Target, a Cro/CI-family transcriptional regulator from Bacillota (possibly one domain of it): MRKKKKSSFESSIHVYRAMARMTQQDLANRVGVSRQTIIQLERNKYNPSLLLAHDIANVFGVTIDDVFTFKETLNDDVEQEA
Starting binder, a nanobody (VHH): QVQLQESGGGLVQAGGSLRLSCAASGSEFELYAIGWYRQAPGKQREFVAISHKRSTRYAGSVKGRFTISRDNAKNTVYLQMNSLEPEDTAVYYCNVDLFKRNYWGQGTQVTVSA

This is the structural model for those sequences.
Amino acid sequence: MRKKKKSSFESSIHVYRAMARMTQQDLANRVGVSRQTIIQLERNKYNPSLLLAHDIANVFGVTIDDVFTFKETLNDDVEQEA
Amino acid sequence: QVQLQESGGGLVQAGGSLRLSCAASGSEFELYAIGWYRQAPGKQREFVAISHKRSTRYAGSVKGRFTISRDNAKNTVYLQMNSLEPEDTAVYYCNVDLFKRNYWGQGTQVTVSA
């Protein structure tokens, strides 16, 4: 769990906000977080809870995978143990 | 680095149709937020249409007349423009947003005569 092999993501929240003509504050209000939280999500500096990610995607009528693009970490040495 | 090449512009009479194409380089085409903007003389560049994964959106002034589509096998996005009006006259630019990195094409001229 504390290993460096955790998944990561790139956010496309700014794209979906533009499509919906929403400001960062508008989205924050819709999902019940601060504007700063939305700013940090858009900078990939905040790992949202599953429920927050779902609520964001739901505002735009899309899936989590549409808004967030996930990628695997490269460091899997621990799980390969041989 | 994404390179974009627009084509398909030209002169058309009002009520006519044109299809614009934007060919994009790169191996991440399916991740591109890719779309069209236009700029008429003396005006600011304005949004026309965008495609990202399964979502599309249109500016209100073109909704119902224009259709954006993408062909992932050809790394190409299309803008089908129907029922063209003189007010659609502009240079049309293809844009890619890849995780806040933005790339622009050179533009293609569309002129709609009365």
């Amino acid at each position: 769990m504390r290993k460096k092999k955790k998944s990561s993501f790139e956010s496309s929240i700014h794209v979906y906000r533009a499509m919906a003509r929403m400001t960062q504050q508008d989205l924050a209000n819709r999902v019940g977080v601060s504007r700063q939280t939305i700013i940090q999500l858009e900078r990939n500096k905040y790992n949202p809870s599953l429920l927050l990610a779902h609520d964001i995607a739901n505002v735009f009528g899309v899936t989590i995978d549409d808004v967030f693009t996930f990628k695997e970490t490269l460091n899997d040495d621990v799980e390969q143990e041989a | 680095q994404v390179q974009l090449q627009e084509s398909g512009g030209g002169l058309v009479q009002a009520g006519g149709s044109l299809r614009l194409s934007c060919a994009a380089s790169g191996s991440e085409f399916e991740l591109y937020a890719i779309g069209w903007y236009r700029q008429a003389p003396g005006k600011q560049r304005e949004f026309v249409a965008i495609s990202h994964k399964r979502s599309t959106r249109y500016a209100g002034s073109v909704k119902g007349r224009f259709t954006i589509s993408r062909d992932n096998a050809k790394n190409t996005v299309y803008l089908q423009m129907n029922s063209l009006e003189p007010e659609d006259t502009a240079v049309y630019y293809c844009n890619v947003d890849l995780f806040k990195r933005n790339y622009w094409g050179q533009g293609t001229q569309v002129t709609v005569s009365a």

Residues are numbered sequentially along each chain as shown. Proteins of this family typically bind DNA through a helix-turn-helix. All structures and binding effects described here come from a structure prediction model, and none has been measured in a laboratory.

The modelled site on the target combines a helix carrying His14, Val15, Tyr16 and Met19 with the strand residues Glu10 and Thr69, the loop residue Thr63, and the acidic residues Glu42, Asp65 and Asp66. The nanobody meets it with all three CDRs. In CDR1, Leu31 rests against target Thr69 and Ala33 against target Val15. In CDR2, Ile50, Ser55 and Arg57 contact target Met19, His52 sits by target Val15 and Tyr16, Lys53 reaches target Asp65, Asp66 and Thr69, and Arg54 pairs with target Asp66. In CDR3, Asp97 hydrogen-bonds target His14, Phe99 covers target Glu10 and Thr69, and Lys100 lies near target His14 and Glu42. The starting design is the first running best.

What happens if the binder takes arginine 57 to lysine in CDR2 and aspartate 97 to leucine in CDR3? The pair is predicted to weaken binding greatly, so the running best stands. Arg57 lies against target Met19, and Asp97 hydrogen-bonds target His14; with both changed, the model finds no placement it trusts. Leucine has neither charge nor polarity to offer the histidine, a likely part of the loss.

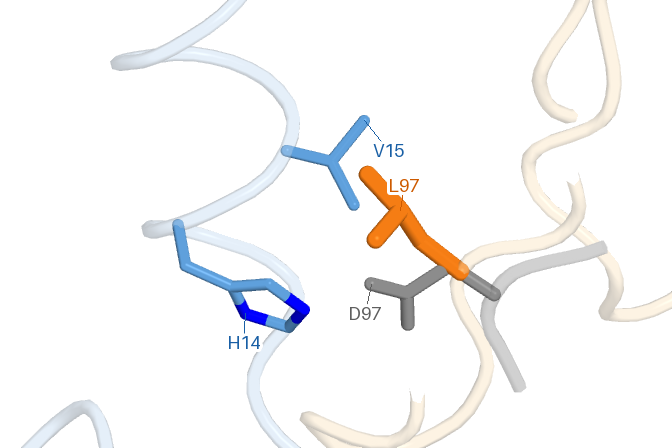
Binder aspartate 97 to leucine near target His14 and Val15, with the old side chain in gray, the new one in orange and the target's residues in blue. Dashes in these pictures mark polar contacts in a single prediction; only those that persist from model to model count as bonds in the text.

Does the binder gain from arginine 54 to glycine in CDR2 together with phenylalanine 99 to tryptophan in CDR3? It is less likely to bind, by the model, and neither mutation is kept. Arg54 forms a salt bridge with target Asp66 and a hydrogen bond with target Thr63, while Phe99 covers target Glu10 and Thr69. Glycine has no side chain to replace the charge pairing, which may explain part of the drop, but the new pose is too uncertain to read.

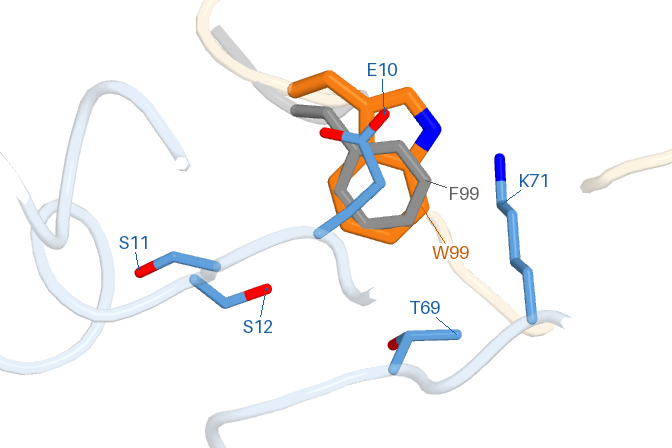
Binder phenylalanine 99 to tryptophan, with target Glu10, Ser11, Ser12, Thr69 and Lys71 drawn.

Suppose alanine 33 becomes proline in CDR1 and histidine 52 becomes aspartate in CDR2. How does the complex fare? It is predicted to be strongly destabilized, and the running best is unchanged. Ala33 touches target Val15; His52 lies against target Val15 and Tyr16 and hydrogen-bonds the tyrosine. No reliable contacts can be read afterwards. Aspartate is charged and lacks an aromatic ring, so it probably suits this patch poorly, though proline may share the blame.

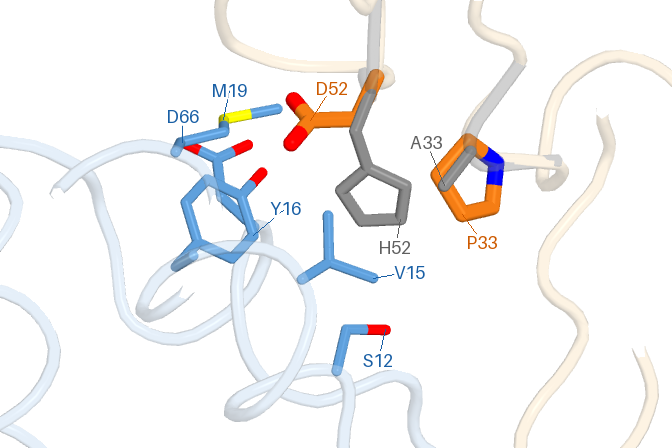
Binder histidine 52 to aspartate and alanine 33 to proline, laid onto the earlier design's pose beside target Ser12, Val15, Tyr16, Met19 and Asp66.

What if leucine again replaces aspartate 97, now alongside isoleucine 50 to valine in CDR2? Binding is again predicted to weaken greatly, and the running best holds. Ile50 contacts target Met19, and Asp97 is the partner of target His14. The model offers no dependable pose for the variant. Losing aspartate's charge and polarity beside the histidine is the simplest inference, but the round cannot separate that from the trimmed isoleucine.

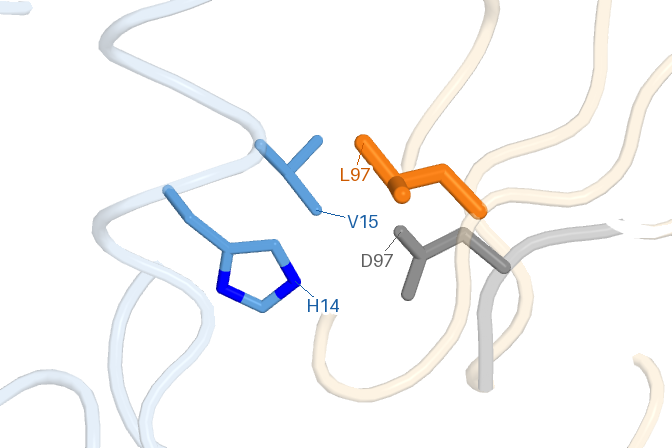
Binder aspartate 97 to leucine, shown with target His14 and Val15.

Can the binder do without two lysines, with lysine 53 to asparagine in CDR2 and lysine 100 to tyrosine in CDR3? By the model it is far less likely to bind, so both lysines stay. The Lys53 side chain hydrogen-bonds the backbone of target Asp65 and also target Thr69, and it lies against target Asp66. The Lys100 side chain contacts target His14 and Glu42, with a hydrogen bond to the latter's backbone. Both mutations remove positive charge near acidic residues, a plausible cost, but the variant's own contacts are unresolved.

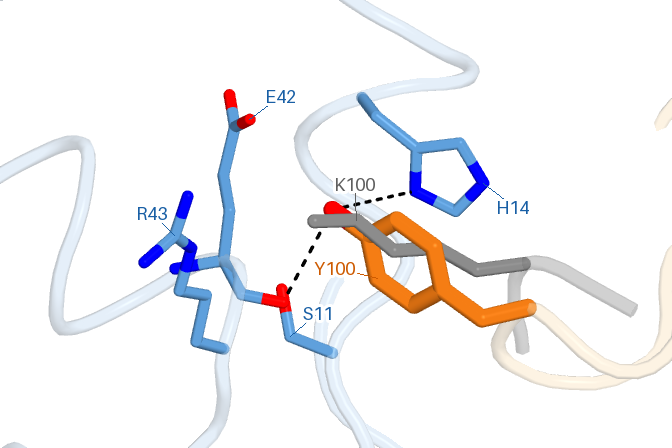
Binder lysine 100 to tyrosine near target Ser11, His14, Glu42 and Arg43.

What do isoleucine 34 to valine in CDR1 and histidine 52 to phenylalanine in CDR2 do together? They are predicted to strengthen binding, and both are carried forward in a new running best. Residue 34 has no steady target contact before or after. Phe52 gives up histidine's hydrogen bond to target Tyr16 but keeps target Val15 and Tyr16 and adds Ser12. Nearby, Lys53 trades its bond to target Thr69 for one to the backbone of Asp66, and Arg57 now also meets target Arg21. An apolar aromatic ring probably suits the valine and tyrosine, though the pair was not tested separately.

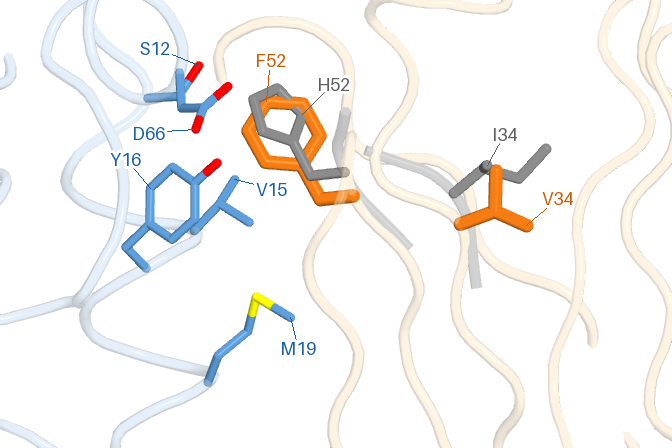
Binder histidine 52 to phenylalanine and isoleucine 34 to valine, with target Ser12, Val15, Tyr16, Met19 and Asp66.

Is a larger side chain at 50 and a smaller one at 99 a good exchange, with isoleucine 50 to phenylalanine and phenylalanine 99 to leucine? The complex is predicted to be greatly destabilized, and the running best remains. Phe50 keeps target Met19 and adds Val15, whereas Leu99 keeps target Glu10 but loses Thr69. The lost aromatic ring at 99 may matter, yet these contacts alone do not account for so large a fall.

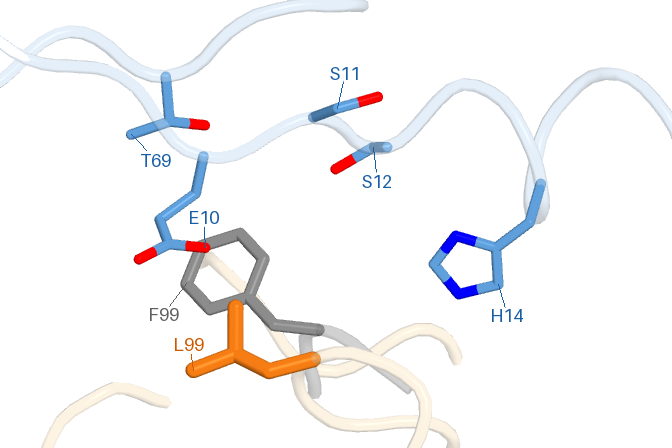
Binder phenylalanine 99 to leucine beside target Glu10, Ser11, Ser12, His14 and Thr69.

Now arginine 57 becomes glutamate in CDR2 and lysine 100 becomes glutamine in CDR3. Which way does binding move? It is predicted to strengthen, and this variant becomes the running best with both mutations kept. Arg57 had been close to target Arg21, a like charge. Glu57 instead forms a salt bridge with that arginine and still contacts target Met19. Gln100 keeps target His14 and the hydrogen bond to the backbone of Glu42, while the backbone of binder Tyr58 gains a bond to target Arg21. Replacing repulsion with attraction is a reasonable explanation, although two mutations arrived together.

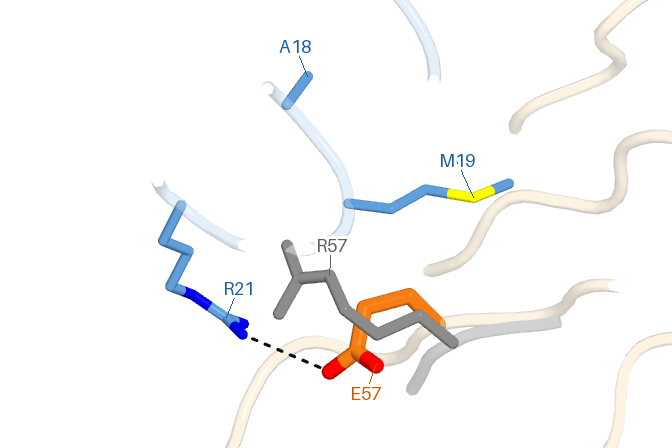
Binder arginine 57 to glutamate near target Ala18, Met19 and Arg21.

Will the binder tolerate arginine 54 to leucine with aspartate 97 to threonine? It is far less likely to bind, by the model, and the running best is retained. Leu54 has no steady contact where Arg54 paired with target Asp66. Thr97 only grazes target His14 and Val15, and Gln100 no longer rests against His14, though the backbone of Phe99 gains a hydrogen bond to that histidine. Both mutations discard a charge, which probably accounts for much of the loss.

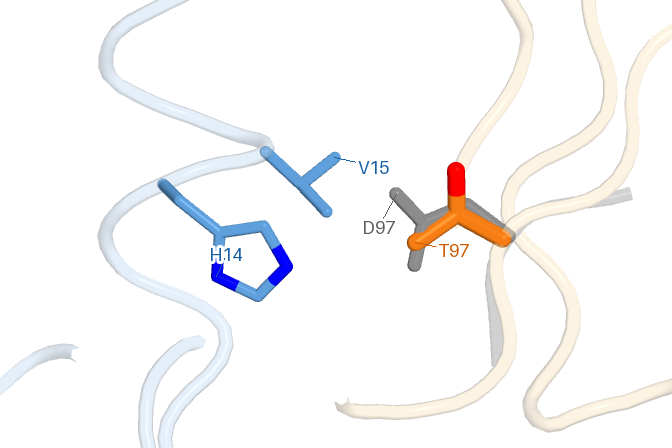
Binder aspartate 97 to threonine, with target His14 and Val15 drawn.

Could an aromatic residue serve at 97, with aspartate 97 to tyrosine and glutamine 100 to threonine? The pair is predicted to weaken binding severely, so neither is adopted. Asp97 holds target His14 by a hydrogen bond, and Gln100 reaches target His14 and the backbone of Glu42. What replaces these contacts is unclear, as the pose is not trustworthy. Tyrosine is bulkier than aspartate and lacks its negative charge, a likely handicap beside the histidine.

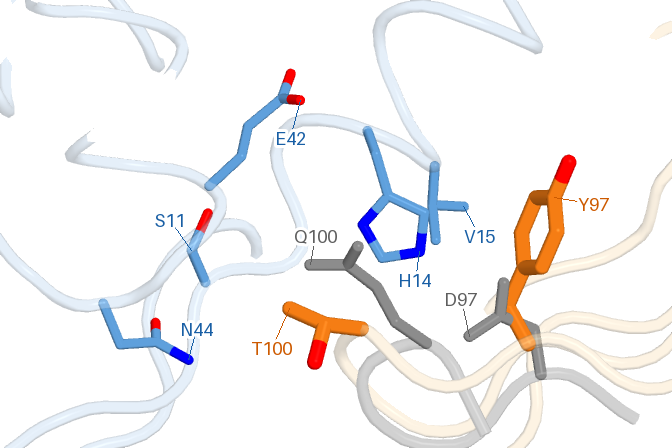
Binder aspartate 97 to tyrosine and glutamine 100 to threonine near target Ser11, His14, Val15, Glu42 and Asn44.

What follows from adding two rings at once, alanine 33 to phenylalanine and isoleucine 50 to phenylalanine? The complex is predicted to be far less stable, and the running best stays. Ala33 contacts target Val15 and Ile50 contacts target Met19, but no confident arrangement emerges with both enlarged. Crowding is a fair guess, given how much bulk is added.

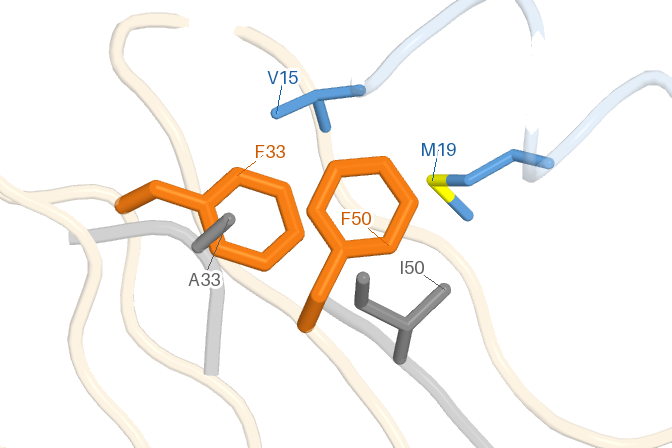
Binder alanine 33 to phenylalanine and isoleucine 50 to phenylalanine, with target Val15 and Met19.

If phenylalanine works at 52, does a bigger aromatic work too, with phenylalanine 52 to tryptophan and alanine 33 to glycine? Binding is predicted to be much weaker, and Phe52 and Ala33 are kept. They contact target Ser12, Val15 and Tyr16 between them, and the model cannot settle where the variant sits. Tryptophan may simply be too large here, but the loss of alanine's methyl group is not ruled out.

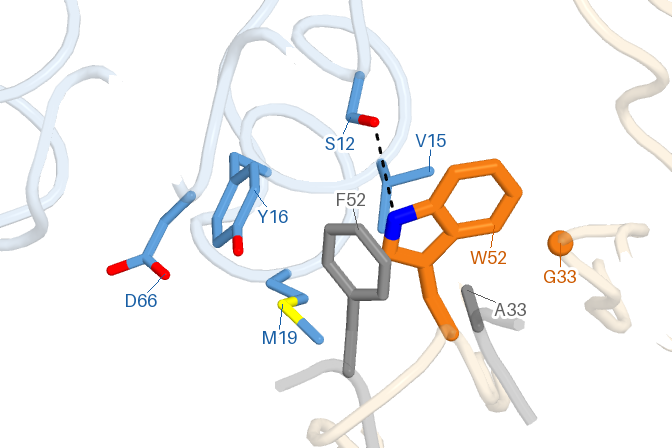
Binder phenylalanine 52 to tryptophan and alanine 33 to glycine beside target Ser12, Val15, Tyr16, Met19 and Asp66.

How does the binder respond to leucine 31 to phenylalanine in CDR1 and serine 55 to threonine in CDR2? It is less likely to bind, by the model, and the running best survives. Residue 31 still contacts target Thr69, and residue 55 still contacts target Met19. The listed contacts therefore do not explain the decline.

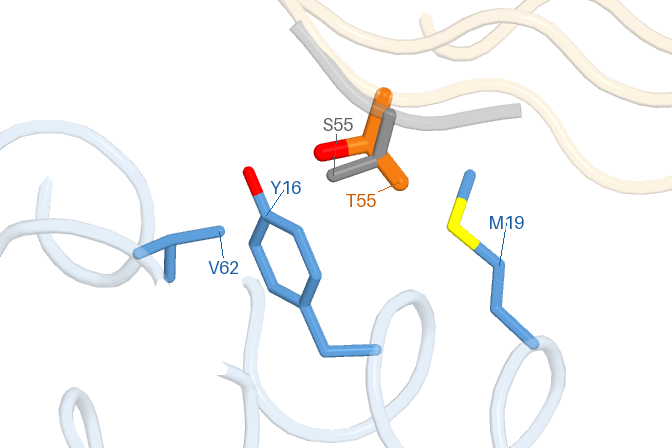
Binder serine 55 to threonine near target Tyr16, Met19 and Val62.

What if two earlier residues return, phenylalanine 52 to histidine and glutamine 100 to lysine? The complex is predicted to be destabilized, so both reversions are dropped. His52 regains its hydrogen bond to target Tyr16 but loses Ser12, and Lys53 loses its bond to the backbone of target Asp66. Lys100 contacts target His14 and Glu42 much as before. The more polar histidine is probably a poorer match for this patch than phenylalanine.

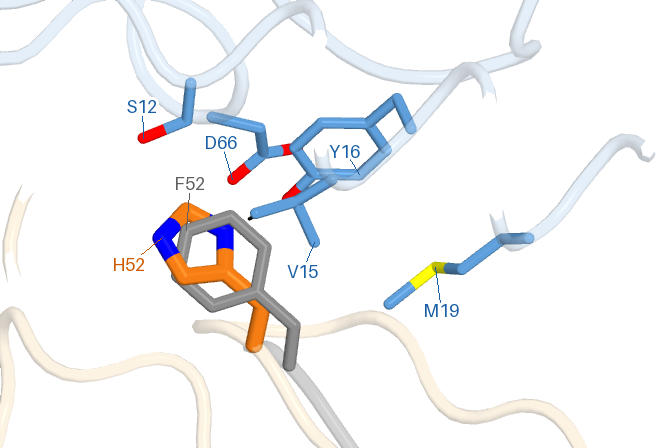
Binder phenylalanine 52 to histidine, with target Ser12, Val15, Tyr16, Met19 and Asp66.

Does lysine at 100 matter when phenylalanine 52 is left alone, with glutamine 100 to lysine and glutamate 30 to serine in CDR1? Predicted binding is about the same, and the running best is not replaced. Residue 30 has no steady target contact either way. Lys100 adds contact with the target Glu42 side and keeps the hydrogen bond to its backbone. Lysine and glutamine thus look nearly interchangeable, unless serine 30 masks a small difference.

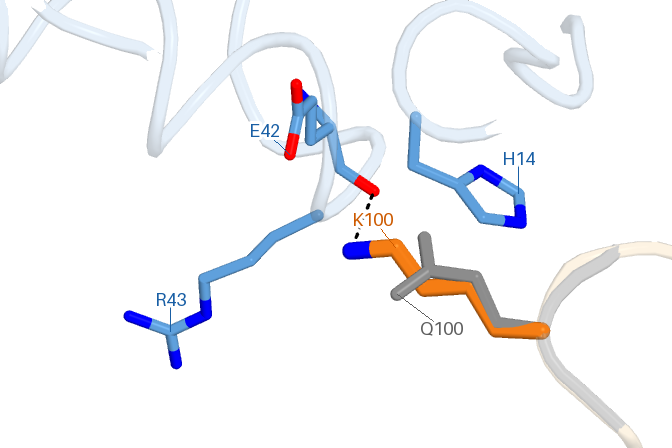
Binder glutamine 100 to lysine near target His14, Glu42 and Arg43.

Next come glutamate 57 to leucine and phenylalanine 99 to asparagine. Is either charge or ring dispensable? Together the mutations are predicted to weaken binding greatly, and the running best is untouched. Glu57 pairs with target Arg21 and touches Met19; Phe99 covers target Glu10 and Thr69. No pose is reliable enough to show what remains. Leucine cannot pair with the arginine, and asparagine has no ring, so either loss could contribute.

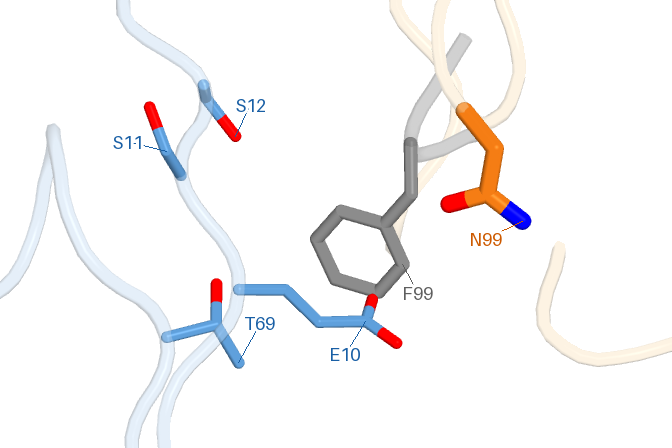
Binder phenylalanine 99 to asparagine beside target Glu10, Ser11, Ser12 and Thr69.

Would a neutral polar residue do at 57, with glutamate 57 to asparagine and tyrosine 58 to tryptophan? The pair is less likely to bind, by the model, and is not carried forward. Asn57 hydrogen-bonds the backbone of target Met19 but no longer has the salt bridge to Arg21, and Trp58 lacks the backbone bond that Tyr58 made to that arginine. Losing the negative charge opposite Arg21 is the likeliest cost.

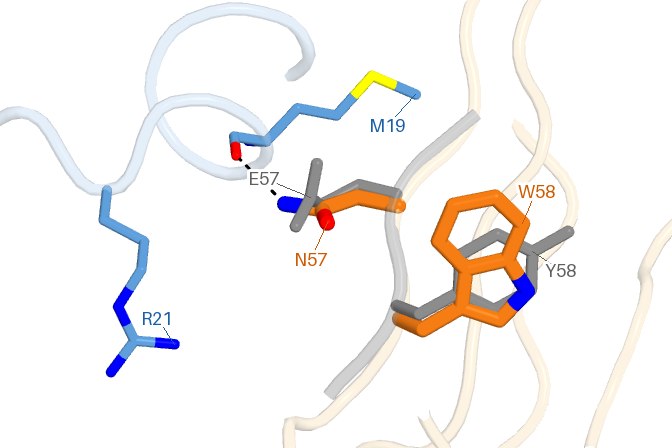
Binder glutamate 57 to asparagine and tyrosine 58 to tryptophan, with target Met19 and Arg21.

The overall best is therefore the design carrying valine 34, phenylalanine 52, glutamate 57 and glutamine 100. It is predicted to bind far more strongly than the start, with moderate confidence in its modelled interface.

Final binder: QVQLQESGGGLVQAGGSLRLSCAASGSEFELYAVGWYRQAPGKQREFVAISFKRSTEYAGSVKGRFTISRDNAKNTVYLQMNSLEPEDTAVYYCNVDLFQRNYWGQGTQVTVSA

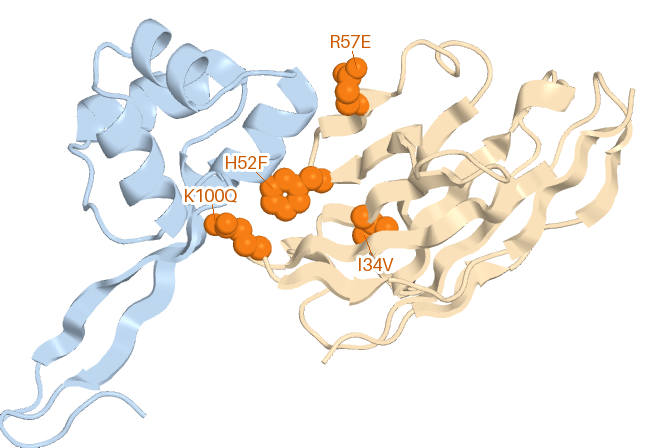
The whole final complex, with the target in pale blue, the binder in pale orange and the side chains that differ from the start as orange spheres.

What does this target want from a binder? At 97, the predictions favor aspartate facing target His14: leucine, threonine and tyrosine all accompany large losses, though always beside another mutation. At 52, they favor phenylalanine against target Val15 and Tyr16, over histidine, aspartate or tryptophan. At 57, they favor glutamate opposite target Arg21, and arginine, leucine and asparagine look poorer. At 99, phenylalanine over target Glu10 and Thr69 is favored; tryptophan, leucine and asparagine all appear in weaker pairs.

Near target Asp65 and Asp66, keeping Lys53 and Arg54 seems prudent, since every round that removes one is predicted to lose binding. Small Ala33 and mid-sized Ile50 also look worth keeping beside target Val15 and Met19, but no round isolates them. Position 100 appears tolerant of lysine or glutamine, less clearly of tyrosine or threonine. Above all, the predictions advise against placing positive charge near target Arg21, removing the charges that face target His14 and Asp66, or assuming that a larger ring or an extra contact means a better fit.